A tryptophan on a strand of V-type ATP synthase subunit D, from an unclassified Nocardioides, was the landmark of this binding site, lying beside a helix rich in alanines.

The target sequence was: MPSRLHVPPGRAGQLWLVHRHEVACRAVDLLDQKLRILRNERVRRALVEERTRAAWQAAVRDADTWGRRLAEMEGQRAVRLNRPQGAAEVEVRWEQVVGVCYPAFVDVRLPDEADGGTGEAGSAILVETRRRMAAAVVAAAQQAAALAALRTLEAQEAATRRRLRSIRTRYLPLLEATMRDVAVALEEDERADILRLRWAARRSVRTLSSSPDGRSVEA

The starting design, a 90-residue minibinder, was: MSRRMKRRFKRFRRKLEDAGIDPRLVEELIERMEAQYERFMEAAEAADDDDDDDDEAKARISMEILKIVVEILASSPRGLQLLEIFMSLL

Folding the sequences together gives this model.
Amino acid sequence: MPSRLHVPPGRAGQLWLVHRHEVACRAVDLLDQKLRILRNERVRRALVEERTRAAWQAAVRDADTWGRRLAEMEGQRAVRLNRPQGAAEVEVRWEQVVGVCYPAFVDVRLPDEADGGTGEAGSAILVETRRRMAAAVVAAAQQAAALAALRTLEAQEAATRRRLRSIRTRYLPLLEATMRDVAVALEEDERADILRLRWAARRSVRTLSSSPDGRSVEA
Amino acid sequence: MSRRMKRRFKRFRRKLEDAGIDPRLVEELIERMEAQYERFMEAAEAADDDDDDDDEAKARISMEILKIVVEILASSPRGLQLLEIFMSLL
Repeated sequence: MPSRLHVPPGRAGQLWLVHRHEVACRAVDLLDQKLRILRNERVRRALVEERTRAAWQAAVRDADTWGRRLAEMEGQRAVRLNRPQGAAEVEVRWEQVVGVCYPAFVDVRLPDEADGGTGEAGSAILVETRRRMAAAVVAAAQQAAALAALRTLEAQEAATRRRLRSIRTRYLPLLEATMRDVAVALEEDERADILRLRWAARRSVRTLSSSPDGRSVEA
Repeated sequence: MSRRMKRRFKRFRRKLEDAGIDPRLVEELIERMEAQYERFMEAAEAADDDDDDDDEAKARISMEILKIVVEILASSPRGLQLLEIFMSLL
């Protein structure tokens, strides 16, 4: 915000200030509403983030357990035979509150992996390890989106709070002080004009006098 | 590229290297991340977006990187480690 206002002179400046003050007050009201909505959504998304974090941590632990069992029984060869049939797909659904966009949900589809000809015991451990790995990937993607959403909302809440504080503690007081100064200056100009008009009227009345007798009266 | 984003990419690379991720994969991932960042910054500049969208830009870049990471995971035996590293940078 500028530390000084550049105001038009006279009555135009006073009207300009009244308008600016009205706009600033409406901006405060709107920012207050935005802040409440952002705070409410941040709280909701913090709960989502907590749940997705717990799910991700559990899924990773589970996948690590099965991955170690697979490595101990079949070595690294089983991991190398794990070839997907298609590309992974990630779809992010964005949502918006009060002009703030954030990732609300992610849908992950992983390709199927075929291991034809593998024995049932080896195939069972491999299949189960793949399932646990896939679950961990999905949980991680969901946690990533939840955390990004929370970070975005936290940053926007903080920015909105800073802007509100700036208007309330700096801009509005500056406008109000300037409005008082202009009002005082306009009162002084009005008083001076009234005195000039009174003085001019007294001179006019004097023009019909047979004896010139000029007198000025100052208020 | 912004100084802050350069630091985030350097930190990510270092964590991948410390974890023993294949150097070829590390280079490919970093190159794709930088390309996505540049595309987003060009699109934001063309749209004449202001600083209020900086947080949205970070989220969109993170989601594009997530897509790349998931794609690489489908072909990498060290996928969970890569995901944990990526998550640590969010």

Every structure and binding outcome described here came from computation rather than experiment. The binder's third helix ran past target Trp94, Val92 and Val90, while its fourth lay against the target helix around Ala140 and Ala144. Each round made substitutions in the template, meaning the best design so far.

The first round introduced Arg60Leu in the third helix, where the arginine had rested on target Trp94. Computationally, this binder bound less favorably than the template. It could not be placed on the target with confidence, but a short, branched leucine may have covered the indole ring less well than a long arginine.

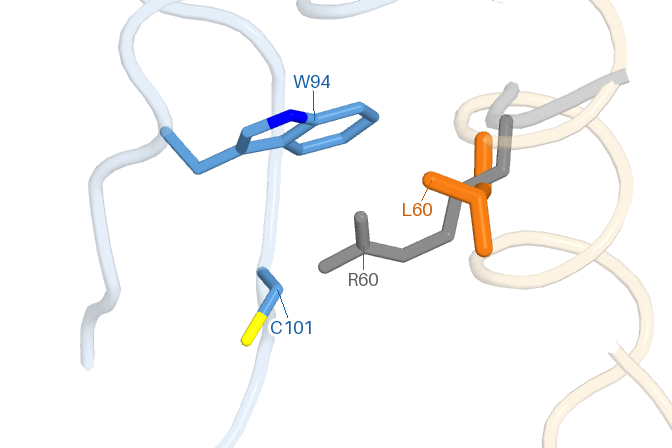
Arg60Leu is shown near target Trp94 and Cys101, with the old side chain gray, the new one orange and target residues blue. Dashes in these pictures mark polar contacts in a single prediction; only those that persist from model to model count as bonds in the text.

Round two combined Asp55Thr/Met63Trp/Ala74Tyr in the third helix. Asp55 had touched target Ala155 and hydrogen-bonded to Gln156, Met63 had nestled among Val92, Trp94, Pro103, Ala144 and Ala145, and Ala74 had grazed Pro84 and Ala88. Interaction was predicted to be strongly disfavored. No reliable pose emerged. Tryptophan plausibly overfilled the methionine's pocket, although any of the three could have been responsible.

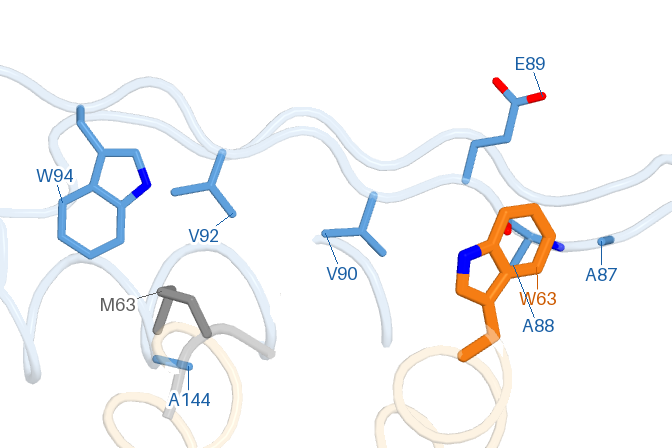
Met63Trp is laid onto the earlier design's pose, near target Val90, Val92, Trp94 and Ala144.

Round three tried Asp52Glu/Phe86Tyr/Leu90Ile. Asp52, in a loop, had brushed target Gln156; Phe86, in the fourth helix, had brushed Ala144; and the terminal Leu90 had leaned on Ala144 and Leu147. The modelled interaction roughly matched the template's. Glu52 formed a salt bridge with target Lys34 and met Gln156, Tyr86 settled on Ala144, and Ile90 kept the leucine's partners. The new salt bridge may have repaid little more than the cost of displacing water.

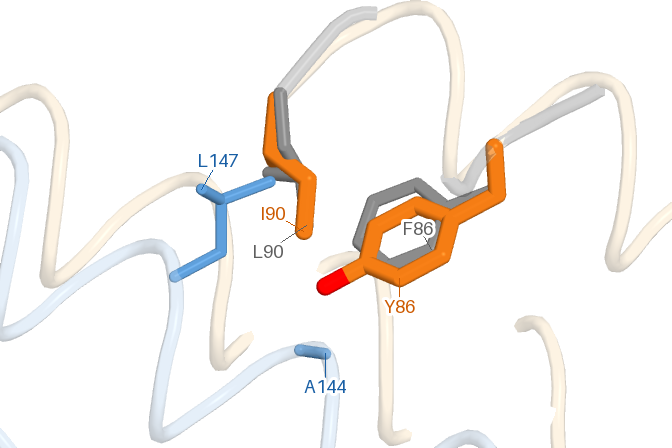
Leu90Ile and Phe86Tyr appear with target Ala144 and Leu147.

Round four made Leu90Ser, replacing that same hydrophobic contact with a small polar side chain. Predicted affinity was maintained. Ser90 only skimmed target Leu147 and Arg151, suggesting that packing at the binder's very end contributed little.

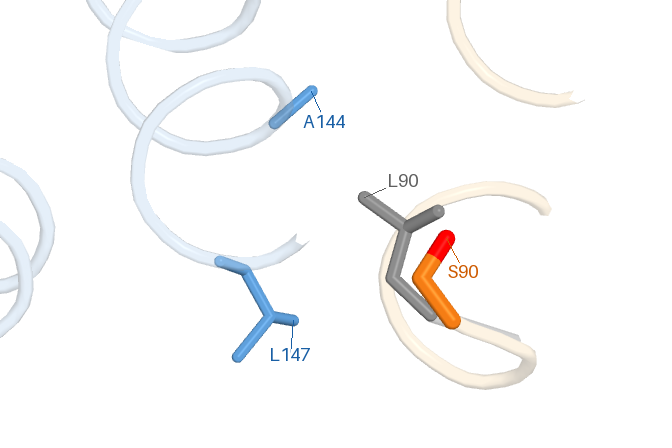
Leu90Ser appears with target Ala144 and Leu147.

Round five brought Leu66Ile to the third helix, where leucine had lain against target Ala141 and Ala144. With this substitution, computed binding was weakened. Isoleucine retained both partners, and binder Leu80 gained target Ala63, so the contacts did not explain the loss. Isoleucine branches closer to the backbone, which may have suited this closely packed helix less well.

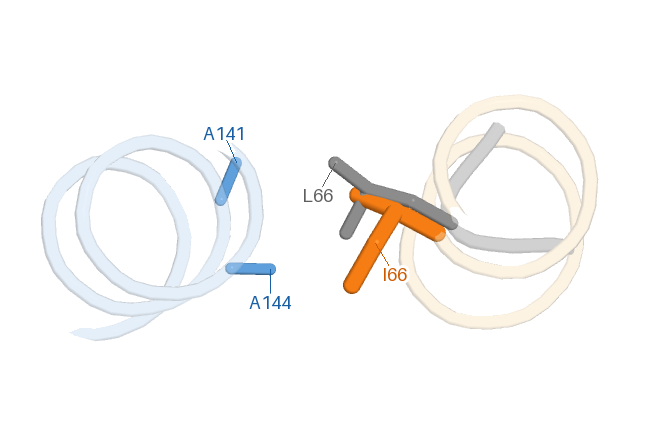
Leu66Ile is shown beside target Ala141 and Ala144.

Round six tested Asp55Ala, removing the carboxylate that had sat by target Ala155 and hydrogen-bonded to Gln156. Next to the template, the variant was predicted to bind better, and it became the new template. Ala55 rested on target Thr152, and binder Met87 gained Ala140. Shedding a charge at the interface, perhaps helped by alanine's preference for helices, apparently outweighed the lost hydrogen bond.

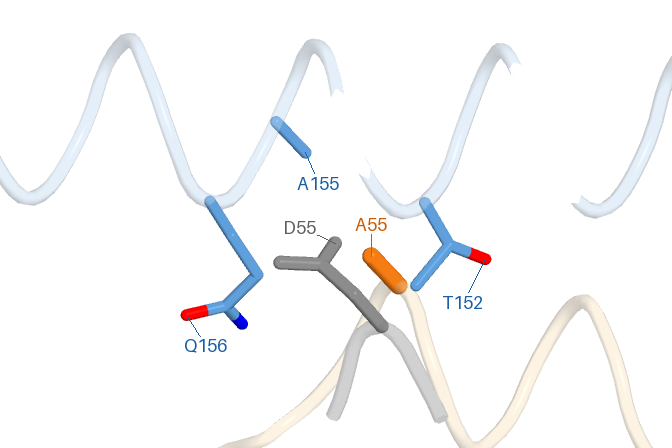
Asp55Ala is shown with target Thr152, Ala155 and Gln156.

Round seven changed the neighboring residue with Glu56Ile. In this template, the glutamate had made only glancing contact with target Cys101 and Thr152. Computationally, the variant bound far less favorably. Ile56 lightly touched those residues plus Val100 and Gln156, which hardly accounted for so large a loss. A hydrophobic side chain may have been poorly suited to a spot where it found no snug fit.

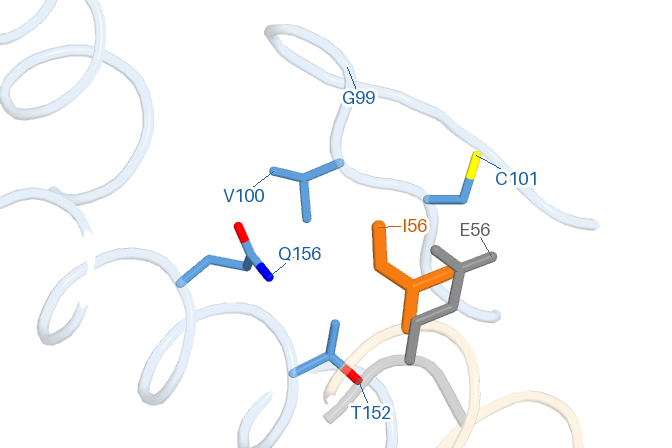
Glu56Ile appears among target Val100, Cys101, Thr152 and Gln156.

Round eight returned to the arginine on target Trp94 with Arg60Tyr. The predicted interaction was essentially unaffected. Tyrosine also lay against Trp94, suggesting that a flat ring could supply what leucine had not, and that positive charge was dispensable.

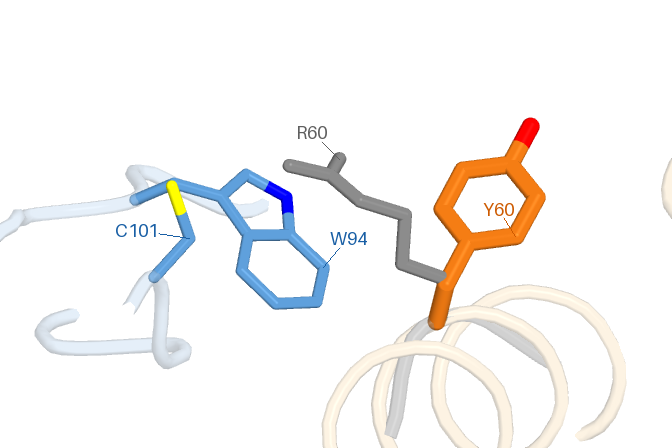
Arg60Tyr is shown near target Trp94 and Cys101.

Round nine, Ala55Gln, lengthened the side chain resting on target Thr152. The binder formed a modelled interaction about as strong as the template's. Gln55 reached target Arg151 and Ala155 as well as Thr152. Since both neutral residues served similarly, the absence of aspartate's charge probably mattered more than size.

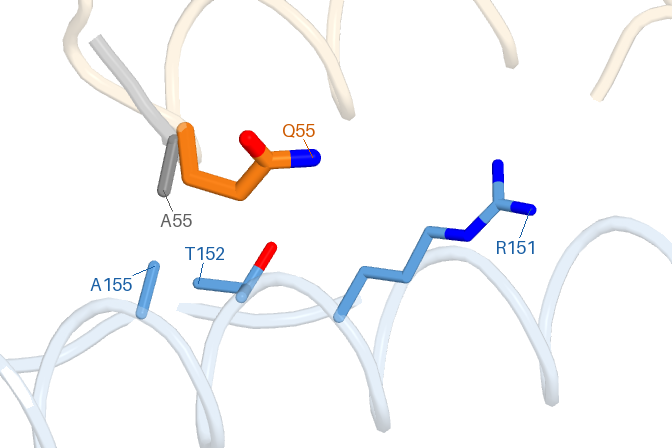
Ala55Gln appears with target Arg151, Thr152 and Ala155.

Round ten made Arg4Lys in the first helix, which at this position had no lasting contact with the target. Expected affinity held steady. Lysine made none either, consistent with a conservative exchange away from the interface.

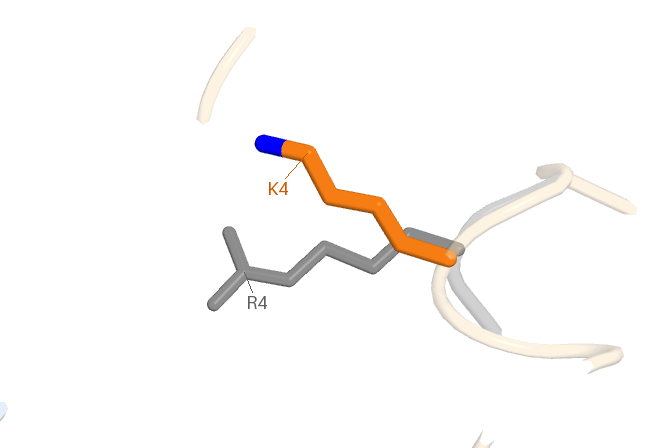
Arg4Lys is shown with no target residue near enough to draw.

Round eleven introduced Phe86Leu, where the ring had just reached target Ala144. Binding was weakened in the prediction. Leucine still grazed Ala144, and binder Asp52 gained target Gln156, but binder Met87 lost Ala140. The aromatic ring may have braced its neighbors, which would also fit the tolerance of tyrosine in round three.

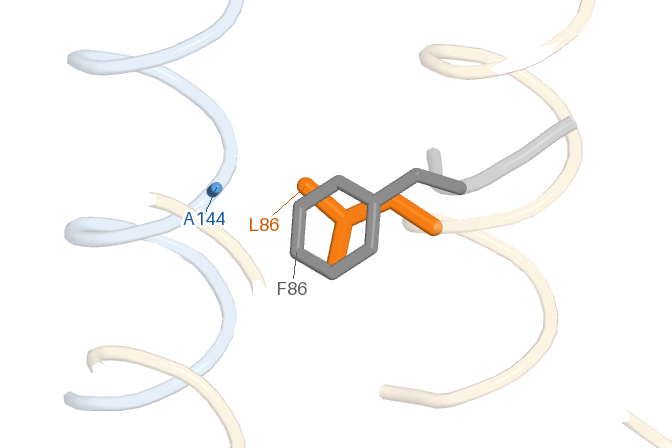
Phe86Leu appears beside target Ala144.

Round twelve tried Met87Glu in the fourth helix, where methionine had spanned target Trp56, Ala140, Gln143 and Ala144. Next to the template, the variant was predicted to bind worse. Glutamate kept only Trp56, and binder Val70 lost target Val137. This largely nonpolar patch probably offered a carboxylate little compensation for leaving water.

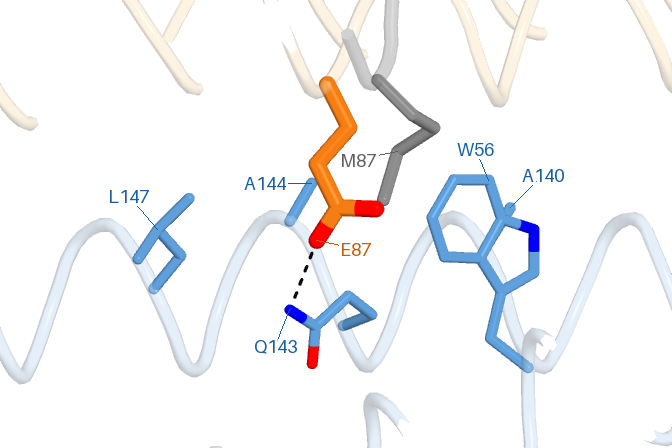
Met87Glu is shown with target Trp56, Ala140, Gln143, Ala144 and Leu147.

Round thirteen combined Ala55Ser/Glu71Asn/Leu83Phe. Ala55 had rested on target Thr152, Glu71 in the third helix had lacked a steady partner, and Leu83 in the fourth had touched Val137 and Ala140. Computationally, this binder bound far more favorably, and all three substitutions entered the template.

Ser55 kept Thr152 and hydrogen-bonded to target Gln156 without carrying a charge. Asn71 met target Ala87 and Ala88, hydrogen-bonding to the latter's backbone, while Phe83 covered Trp56, Ala140 and Ala144. Nearby, binder Ala74 took over target Val137 from Val70, binder Met87 traded Trp56 for Leu147, and binder Leu80 lost Met133. Neutral hydrogen bonds and broader aromatic packing could both have helped, but no substitution could be credited alone.

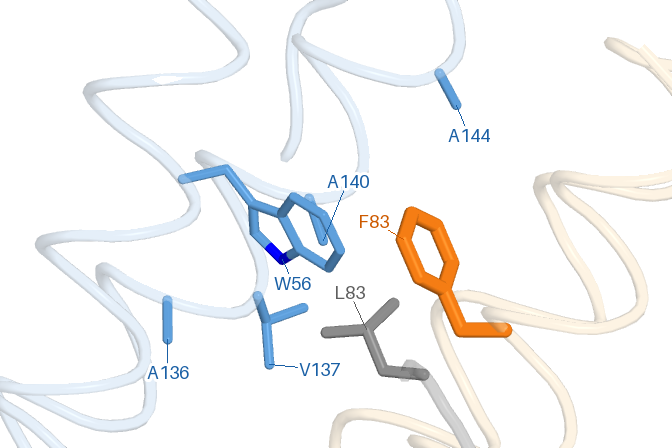
Leu83Phe appears with target Trp56, Val137, Ala140 and Ala144.

Round fourteen repeated Leu66Ile on the new template, where leucine still lay against target Ala141 and Ala144. Interaction was predicted to be strongly disfavored. Both contacts again survived; binder Val70 and Leu80 regained target Val137 and Met133, while binder Glu56 lost Cys101. Two losses in different templates suggested that leucine's shape mattered, beyond its hydrophobicity.

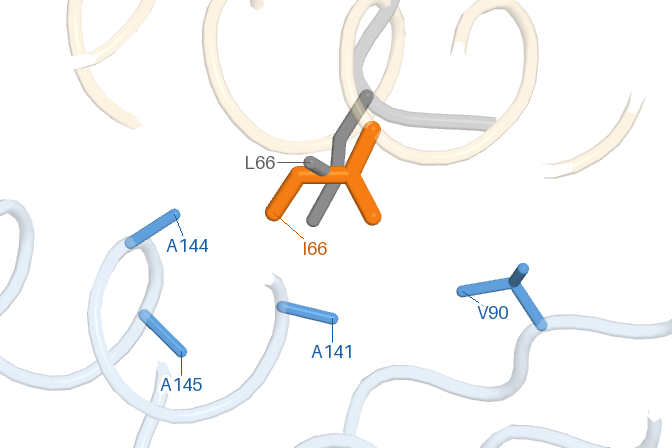
Leu66Ile is shown among target Val90, Ala141, Ala144 and Ala145.

Round fifteen made Leu66Gly/Val70Met/Asn71Val, altering the residues that met target Ala141 and Ala144, Val90, and Ala87 and Ala88, respectively. The modelled interaction was far weaker than the template's, and no dependable pose was found. Glycine removed a packing side chain and valine could not make asparagine's side-chain hydrogen bond, but their effects could not be separated from methionine's added length.

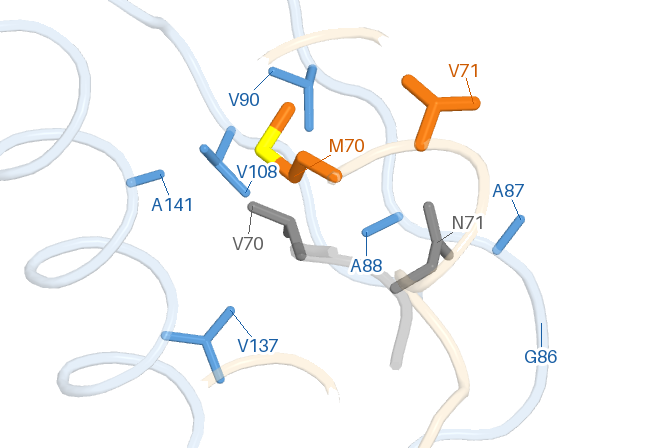
Val70Met and Asn71Val are laid onto the earlier design's pose, near target Ala87, Ala88, Val90 and Val137.

Round sixteen tested Arg60Lys/Ala74Val/Met87Leu. Arg60 had contacted target Trp94, Ala74 had touched Val137, and Met87 had lain across Gln143, Ala144 and Leu147. Predicted affinity was maintained. Lys60 kept Trp94, Val74 added Pro84 and Pro111, and Leu87 touched Trp56, Ala144 and Leu147. Binder Glu56 exchanged packing against target Cys101 for a hydrogen bond to its backbone, and binder Leu90 gained Ala148. These conservative changes seemed to give an equivalent fit, and the template stayed.

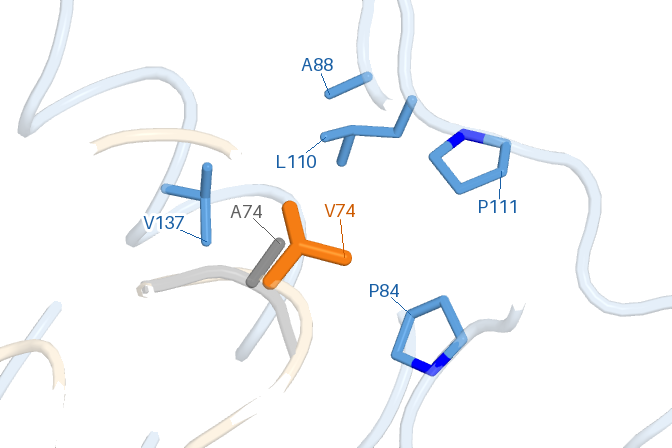
Ala74Val appears with target Pro84, Pro111 and Val137.

Round seventeen isolated Arg60Lys at the contact with target Trp94. Computed binding was left essentially unchanged. Lysine stayed on the ring, its long aliphatic stem presumably standing in for arginine's.

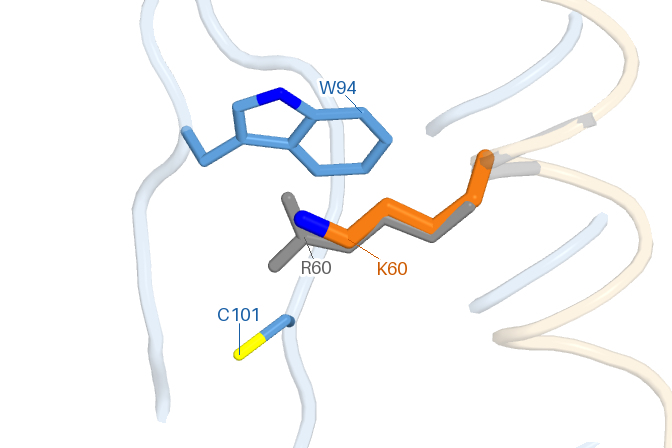
Arg60Lys is shown near target Trp94 and Cys101.

Round eighteen made Ser76Ala in the loop between the third and fourth helices, where serine had faintly touched target Arg83. Next to the template, the variant was predicted to bind far worse. Ala76 had no steady partner, and although binder Glu84 gained target Trp56, binder Phe83 lost it. Binder Ala74 also left Val137, and Asp53 lost its hydrogen bond to target Gln156. Such scattered changes suggested that serine had helped the loop position both helices.

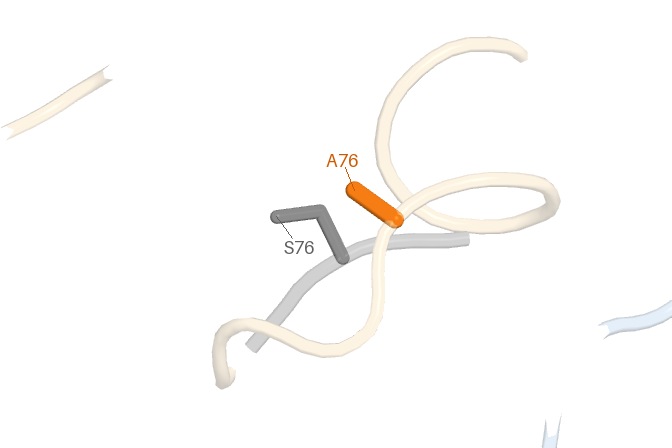
Ser76Ala is shown with no target residue close enough to draw.

The best design overall came from round thirteen. It carried Asp55Ser/Glu71Asn/Leu83Phe relative to the start and was predicted to bind far better, with a confidently modelled interface.

Its sequence was: MSRRMKRRFKRFRRKLEDAGIDPRLVEELIERMEAQYERFMEAAEAADDDDDDDSEAKARISMEILKIVVNILASSPRGLQLFEIFMSLL

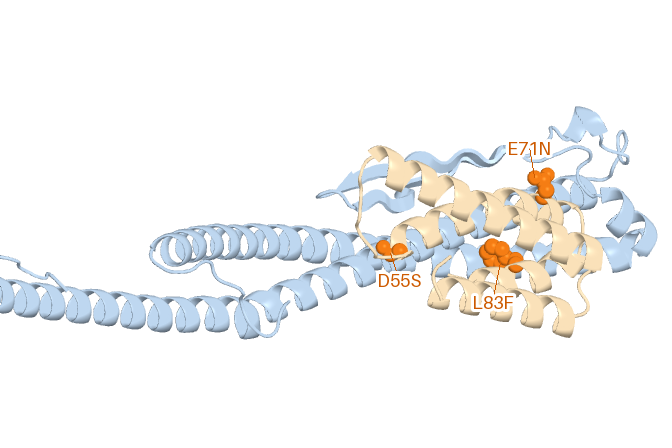
The final complex shows the target in pale blue and the binder in pale orange, with side chains that differ from the start as orange spheres.

For this target, the predictions favored a closely fitted hydrophobic center: leucine at binder position 66 against target Ala141 and Ala144, a nonpolar residue at 87, and probably methionine at 63 beside target Trp94. They favored, as a set, Phe83 against target Trp56, Asn71 at the backbone of target Ala88, and Ser55 reaching target Gln156. An aromatic residue at 86, glutamate at 56 and serine at 76 were worth keeping despite modest direct contacts. Binder position 60 accepted arginine, lysine or tyrosine, and position 90 was forgiving. The changes to avoid, by these predictions, were negative charge at 55 or 87, isoleucine at 56 or 66, leucine at 60 or 86, alanine at 76 and, less certainly, bulky rings at 63 and 74.